The target is carbon monoxide dehydrogenase subunit G from the bacterium Lapillicoccus, possibly a single domain of it. Its sequence, numbered from the first residue shown, is:

Target: MAAVVRRTVDAPVDRVWATVTDFAGYGRWIPLTRMRTDPGEPRVGWQFGGFTGLGPVGFLDSMLVTVWEPPADGVSRATFSVRKTGYVLAGWADVVLEPRDAGTRTQLTWTEEIVPRPVAVGRLLAAVADPLTERLFGRAVDAMAAEAAQAGRPA

The binder is a minibinder of 94 residues, and the first template is:

Starting design: MQEEKAKEFFKKRYGKDVEVEYEGIEVDEEFLEKALKKMFDLYESNEDLQEELVSNPENNSFMGYYADDKYHLWLKAIVDKNAIPTKVYIYAEN

The site on the target is mostly a face of β-strands. Arg34, Met35 and Arg36 lie on one strand stretch, Gln47 to Phe51 on another, and Leu60 to Thr66 on a third. Loops border this face, contributing Asp38, Val44, Tyr87 and Arg117 among others. The surface therefore mixes greasy patches with several positive charges and one notable negative charge, Asp38. The binder meets it with helices 2 and 3, strands 2 to 4 and the loops between them.

All structures and binding effects here are calculated; none has been measured. Each round tries one or two swaps on the template, and a variant replaces the template only if it is predicted to bind better.

**Round 1: Lys76Tyr and Tyr91Val**

Together, Lys76Tyr and Tyr91Val appear detrimental to binding in the model, so the template stays. On binder strand 3, Lys76 forms a salt bridge with the target's Asp38 and lies against Gln47. Tyr76 keeps Gln47 and reaches Arg36 and the backbone of Thr37, but has no charge to offer Asp38. On strand 4, Tyr91 rests on the target's Arg36, while the smaller Val91 hardly meets it. The lost charge pair is a likely contributor, though the two swaps are not separated.

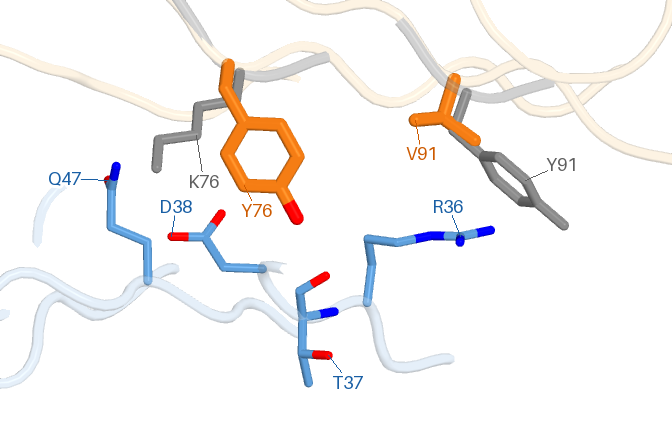
Lys76Tyr and Tyr91Val, with the old side chains in gray, the new ones in orange and the target's Arg36, Thr37, Asp38 and Gln47 in blue. Only one of the repeated predictions is pictured each time, with dashes for its possible hydrogen bonds; the text counts only contacts that most of the models share.

**Round 2: Asp48Ile**

With Asp48Ile, the variant's predicted affinity for the target decreases, and the template is unchanged. Asp48, on binder helix 3, pairs with the positive charge of the target's Arg117, hydrogen-bonds to the backbone of Val119 and touches Pro118. Ile48 retains only Pro118. A plausible reason is that a greasy side chain cannot replace either polar interaction.

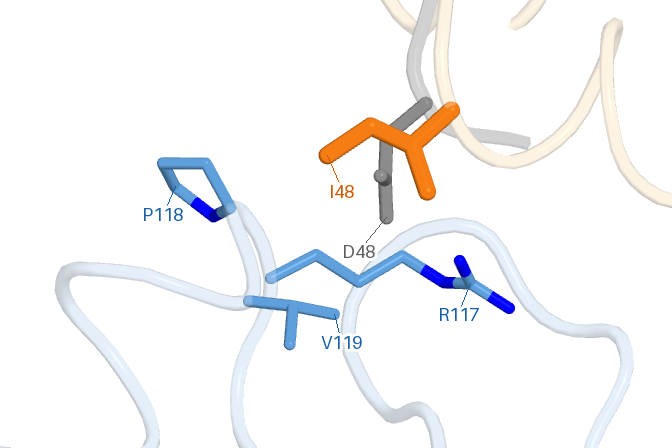
Asp48Ile beside the target's Arg117, Pro118 and Val119.

**Round 3: Leu42Glu and Tyr65Leu**

Given Leu42Glu and Tyr65Leu, the variant is expected to equal the template, which is kept. Residue 42, on binder helix 2, contacts the target's Tyr87 as either Leu or Glu. Residue 65, on strand 2, touches Phe51 and Leu60 both as Tyr and as Leu. The preserved contacts probably explain the small effect, although two opposing effects could also cancel.

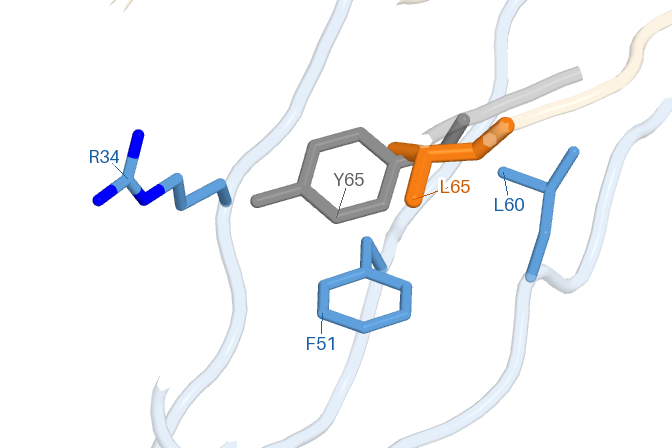
Tyr65Leu near the target's Arg34, Phe51 and Leu60.

**Round 4: Leu49Tyr**

Leu49Tyr appears inconsequential for binding by prediction, and the template does not change. Leu49, on binder helix 3, sits against the target's Thr85, Tyr87 and Arg117. Tyr49 keeps all three, adds Gly86 and hydrogen-bonds to the backbone of Thr85. Elsewhere, the binder's Met39 and Ser61 lose backbone hydrogen bonds to Tyr87 and Gln47, which may offset the local gain.

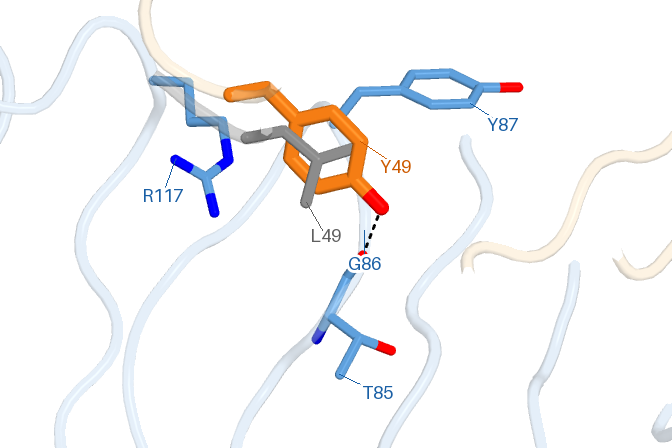
Leu49Tyr against the target's Thr85, Gly86, Tyr87 and Arg117.

**Round 5: Met63Arg**

The Met63Arg variant's affinity for the target is predicted to decrease, so the template remains. Met63, on binder strand 2, spreads over the target's Arg36, Gln47, Phe48, Gly49 and Ser62. Arg63 gains a salt bridge with Asp38 and a hydrogen bond to the backbone of Gln47, but of the old packing it keeps only Phe48. The new polar contacts apparently do not repay the lost coverage.

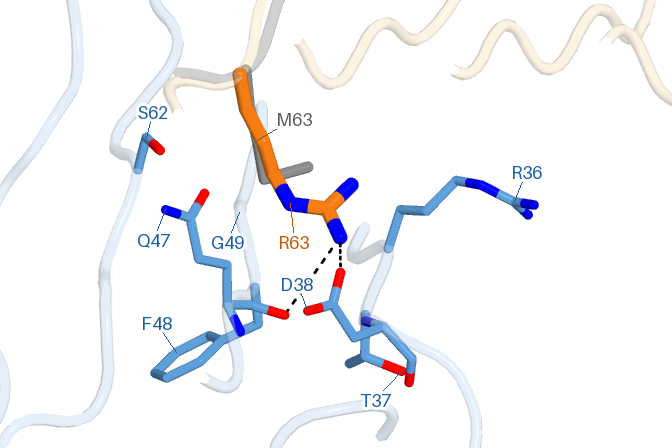
Met63Arg among the target's Arg36, Thr37, Asp38, Gln47, Phe48, Gly49 and Ser62.

**Round 6: Met63Ser and Tyr65Phe**

Given Met63Ser and Tyr65Phe, the variant is expected to fall short of the template, which carries on. Ser63 exchanges Met63's broad contact for a single hydrogen bond to the target's Gln47. Phe65 still touches Phe51 and Leu60, just as Tyr65 does. The visible loss is at position 63, where a short polar side chain probably covers too little, but the pair was tried only together.

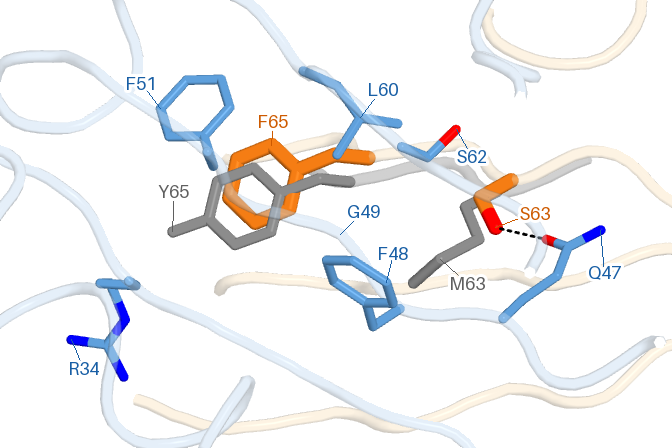
Met63Ser and Tyr65Phe, with the target's Arg34, Gln47, Phe48, Gly49, Phe51, Leu60 and Ser62.

**Round 7: His72Gln and Trp74Gln**

His72Gln with Trp74Gln appears strongly detrimental to binding in the prediction, and the template stands. Both residues are on binder strand 3. Gln72 keeps His72's contact and hydrogen bond with the target's Arg34. Trp74 covers Arg34, Met35, Arg36 and Leu60, whereas Gln74 touches only Arg36. Losing that large aromatic surface is the likeliest reason, though the swaps are not isolated.

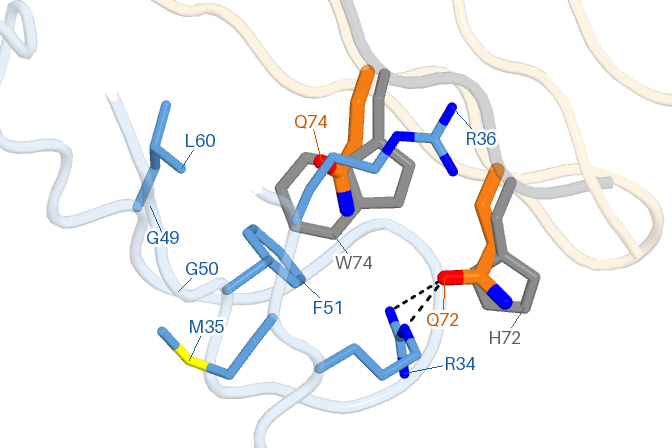
Trp74Gln and His72Gln over the target's Arg34, Met35, Arg36, Gly49, Gly50, Phe51 and Leu60.

**Round 8: Lys76His**

With Lys76His, predicted affinity for the target decreases, leaving the template as it was. Lys76 pairs its positive charge with the target's Asp38. His76 hydrogen-bonds to both Asp38 and Gln47, but the salt bridge is gone. Since His is often uncharged near neutral pH, it probably answers Asp38 less strongly than Lys does. The binder's Met63 also loses contact with Arg36 and Gly49.

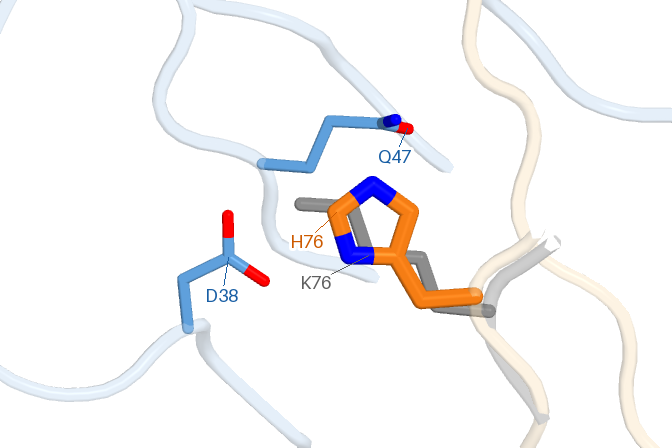
Lys76His facing the target's Asp38 and Gln47.

**Round 9: Tyr43Leu and Trp74Asp**

Given Tyr43Leu and Trp74Asp, the variant is expected to fall short of the template, which is retained. Residue 43, on binder helix 2, only grazes the target's Tyr87 with either side chain. Asp74 forms salt bridges with Arg34 and Arg36, yet gives up Trp74's contact with Met35 and Leu60. Well-matched charge seems unable to make up for the missing aromatic bulk, with the caveat that Tyr43Leu came along.

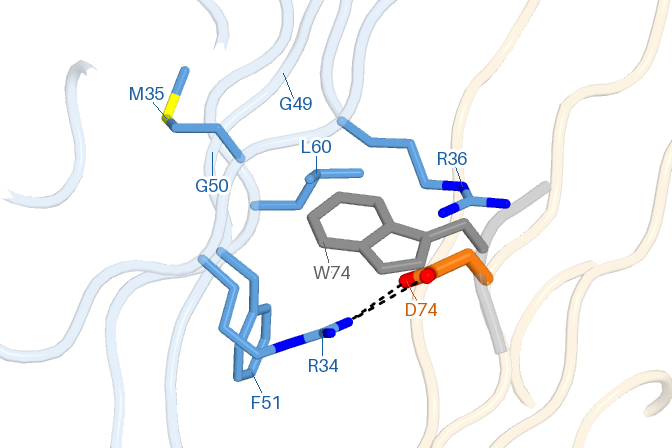
Trp74Asp near the target's Arg34, Met35, Arg36, Gly49, Gly50, Phe51 and Leu60.

**Round 10: Glu23Gln and Tyr65Glu**

Glu23Gln and Tyr65Glu together appear inconsequential for predicted binding, and the template is not replaced. Glu23, on binder strand 1, has only a slight contact with the target's Arg36, and Gln23 has none that lasts. Glu65 still lies against Phe51 and Leu60, as Tyr65 does. Those surviving contacts probably help position 65 tolerate the change.

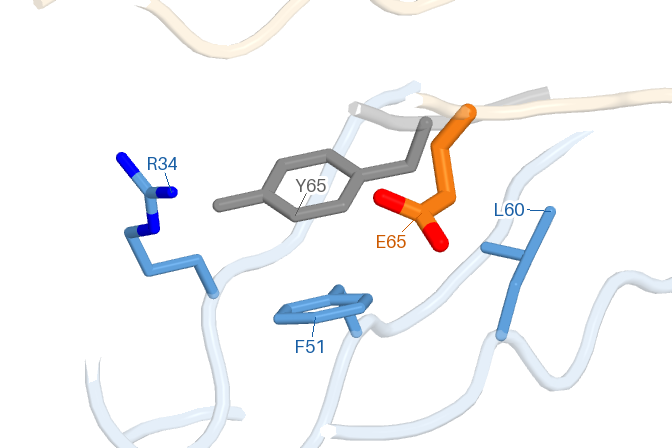
Tyr65Glu by the target's Arg34, Phe51 and Leu60.

**Round 11: Leu49Gln**

The Leu49Gln variant's affinity for the target is predicted to increase, so Gln49 enters the template. Where Leu49 touches the target's Thr85, Tyr87 and Arg117, Gln49 hydrogen-bonds to the backbone of Thr85 and contacts Gly86, Tyr87 and Arg117. That hydrogen bond suits a polar side chain, but it cannot be the whole explanation: Tyr49 made it too in round 4, without a predicted gain. The contacts leave the difference partly unexplained.

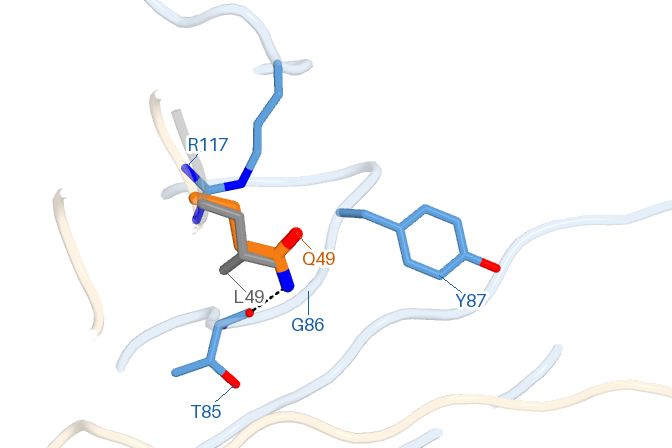
Leu49Gln against the target's Thr85, Gly86, Tyr87 and Arg117.

**Round 12: Asn59Gln and Ser61Gly**

Given Asn59Gln and Ser61Gly, the variant is expected to surpass the template, and both swaps are carried forward. Asn59, in a binder loop, makes only fleeting contact with the target's Leu64, Arg83 and Thr85; Gln59 settles against Leu64. On strand 2, Ser61 hydrogen-bonds to Gln47 through its side chain, while Gly61 does so through its backbone. The longer reach of Gln59 may help, but neither swap can be credited alone.

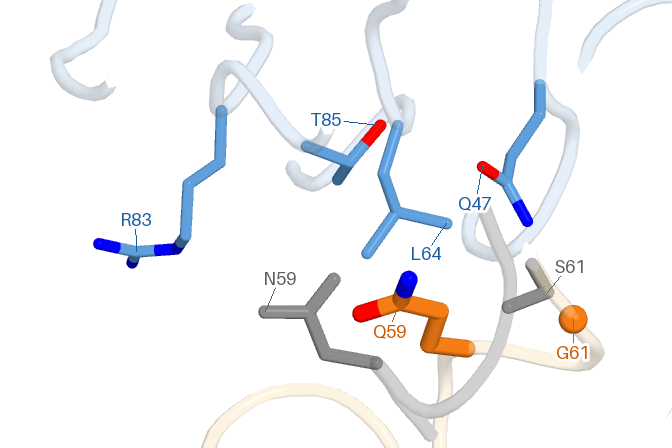
Asn59Gln and Ser61Gly near the target's Gln47, Leu64, Arg83 and Thr85.

**Round 13: Asn46Ser and Tyr91Leu**

Asn46Ser with Tyr91Leu appears inconsequential for binding in the model, and the template holds. Asn46, in a binder loop, hydrogen-bonds to the backbone of the target's Tyr87; the shorter Ser46 loses that bond and only brushes Tyr87 and Arg117. Leu91 still covers Arg36, as Tyr91 does. The hydrogen bond may therefore matter little here, unless the second swap hides its loss.

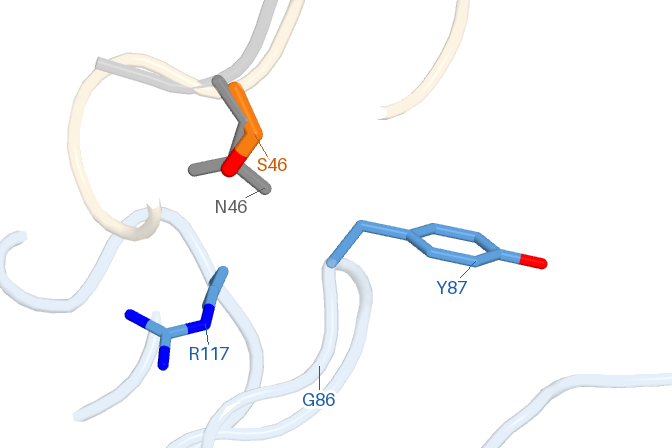
Asn46Ser beside the target's Gly86, Tyr87 and Arg117.

**Round 14: Gln49Tyr and Glu58Leu**

With Gln49Tyr and Glu58Leu, predicted affinity for the target increases, and both swaps join the template. Tyr49 keeps Gln49's hydrogen bond to the backbone of Thr85 and its contact with Tyr87, and also packs against Thr85. In a binder loop, Glu58 touches the target's Val44, and Leu58 touches both Val44 and Thr66. A nonpolar side chain plausibly suits that spot better, but the pair's gain cannot be divided between them.

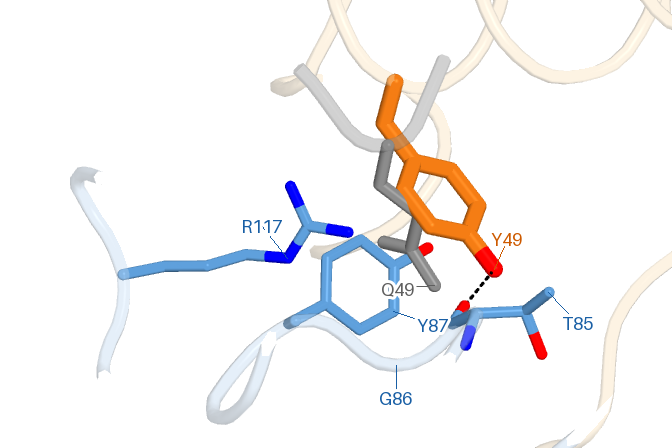
Gln49Tyr against the target's Thr85, Gly86, Tyr87 and Arg117.

**Round 15: Leu58Glu and Tyr91Arg**

Given Leu58Glu and Tyr91Arg, the variant is expected to fall far short of the template, which stays in place. Glu58 keeps the target's Val44 but loses Thr66. Arg91 still touches Arg36, now with one positive charge close to another. That repulsion is a likely part of the large drop, though its share cannot be separated from that of Leu58Glu.

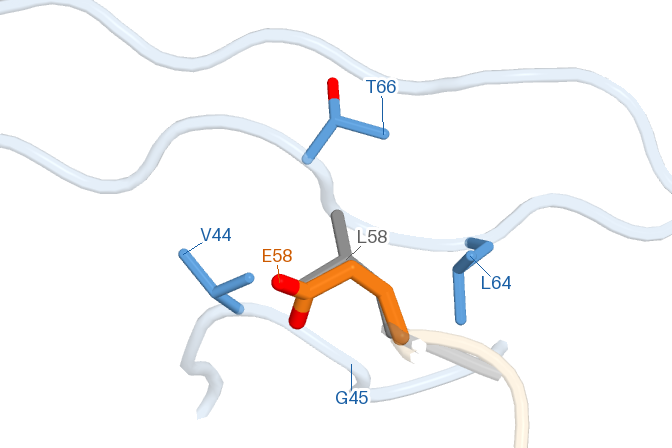
Leu58Glu near the target's Val44, Gly45, Leu64 and Thr66.

**Round 16: Met63Arg and Ala67Ser**

Met63Arg and Ala67Ser together appear strongly detrimental to predicted binding, so the template is kept. Arg63 again gains a salt bridge with the target's Asp38 but gives up Arg36, Gly49 and Ser62. On the same binder strand, Ala67 rests on Pro56, whereas Ser67 hydrogen-bonds to the backbone of Gly55. As in round 5, lost packing at position 63 is a reasonable explanation, with Ala67Ser's share unknown.

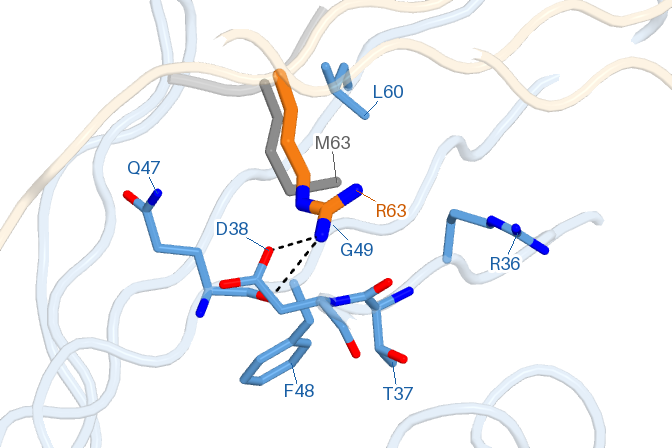
Met63Arg among the target's Arg36, Thr37, Asp38, Gln47, Phe48, Gly49 and Leu60.

**The resulting design**

The best design is the template from round 14. It differs from the start by Leu49Tyr, Glu58Leu, Asn59Gln and Ser61Gly, and is predicted to bind far better than the start.

Final design: MQEEKAKEFFKKRYGKDVEVEYEGIEVDEEFLEKALKKMFDLYESNEDYQEELVSNPLQNGFMGYYADDKYHLWLKAIVDKNAIPTKVYIYAEN

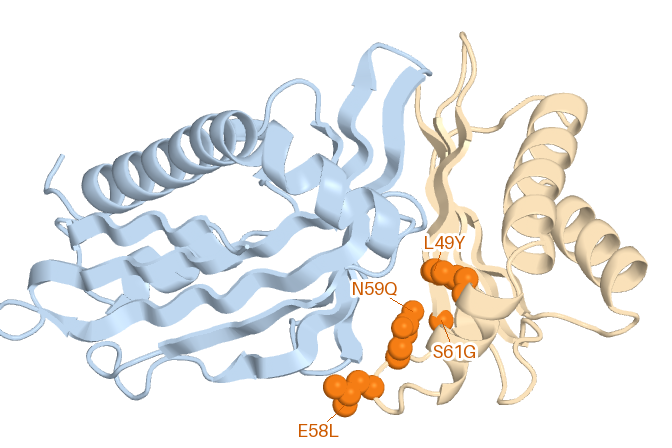
The whole final complex, with the target in pale blue, the binder in pale orange and the side chains that differ from the start as orange spheres.

**What this target wants from a binder**

The predictions favor a broad nonpolar center framed by matched charges. At the center, binder position 63 favors Met, which covers the strand face around the target's Phe48 and Gly49; Arg alone is predicted to be worse there, and Ser fared no better in a pair. Position 74 seems to want the large aromatic Trp over Arg34, Met35, Arg36 and Leu60. Gln and Asp both accompanied losses, though always beside another swap.

At the edges, position 76 favors Lys, whose full positive charge meets the target's Asp38, and position 48 favors Asp, facing Arg117. Position 91 should avoid a positive charge near Arg36, while Leu looks tolerable there.

Other positions allow more freedom or more doubt. Position 65 accepts Leu or Glu in pairs with no predicted change. Position 49 can be Gln or Tyr, both able to hydrogen-bond to the backbone of Thr85, but its best choice may depend on its neighbors. Leu58, Gln59 and Gly61 all arrived in favorable pairs, so their separate worth remains open. The broad caution is not to trade well-spread packing for a new polar contact merely because the charges match.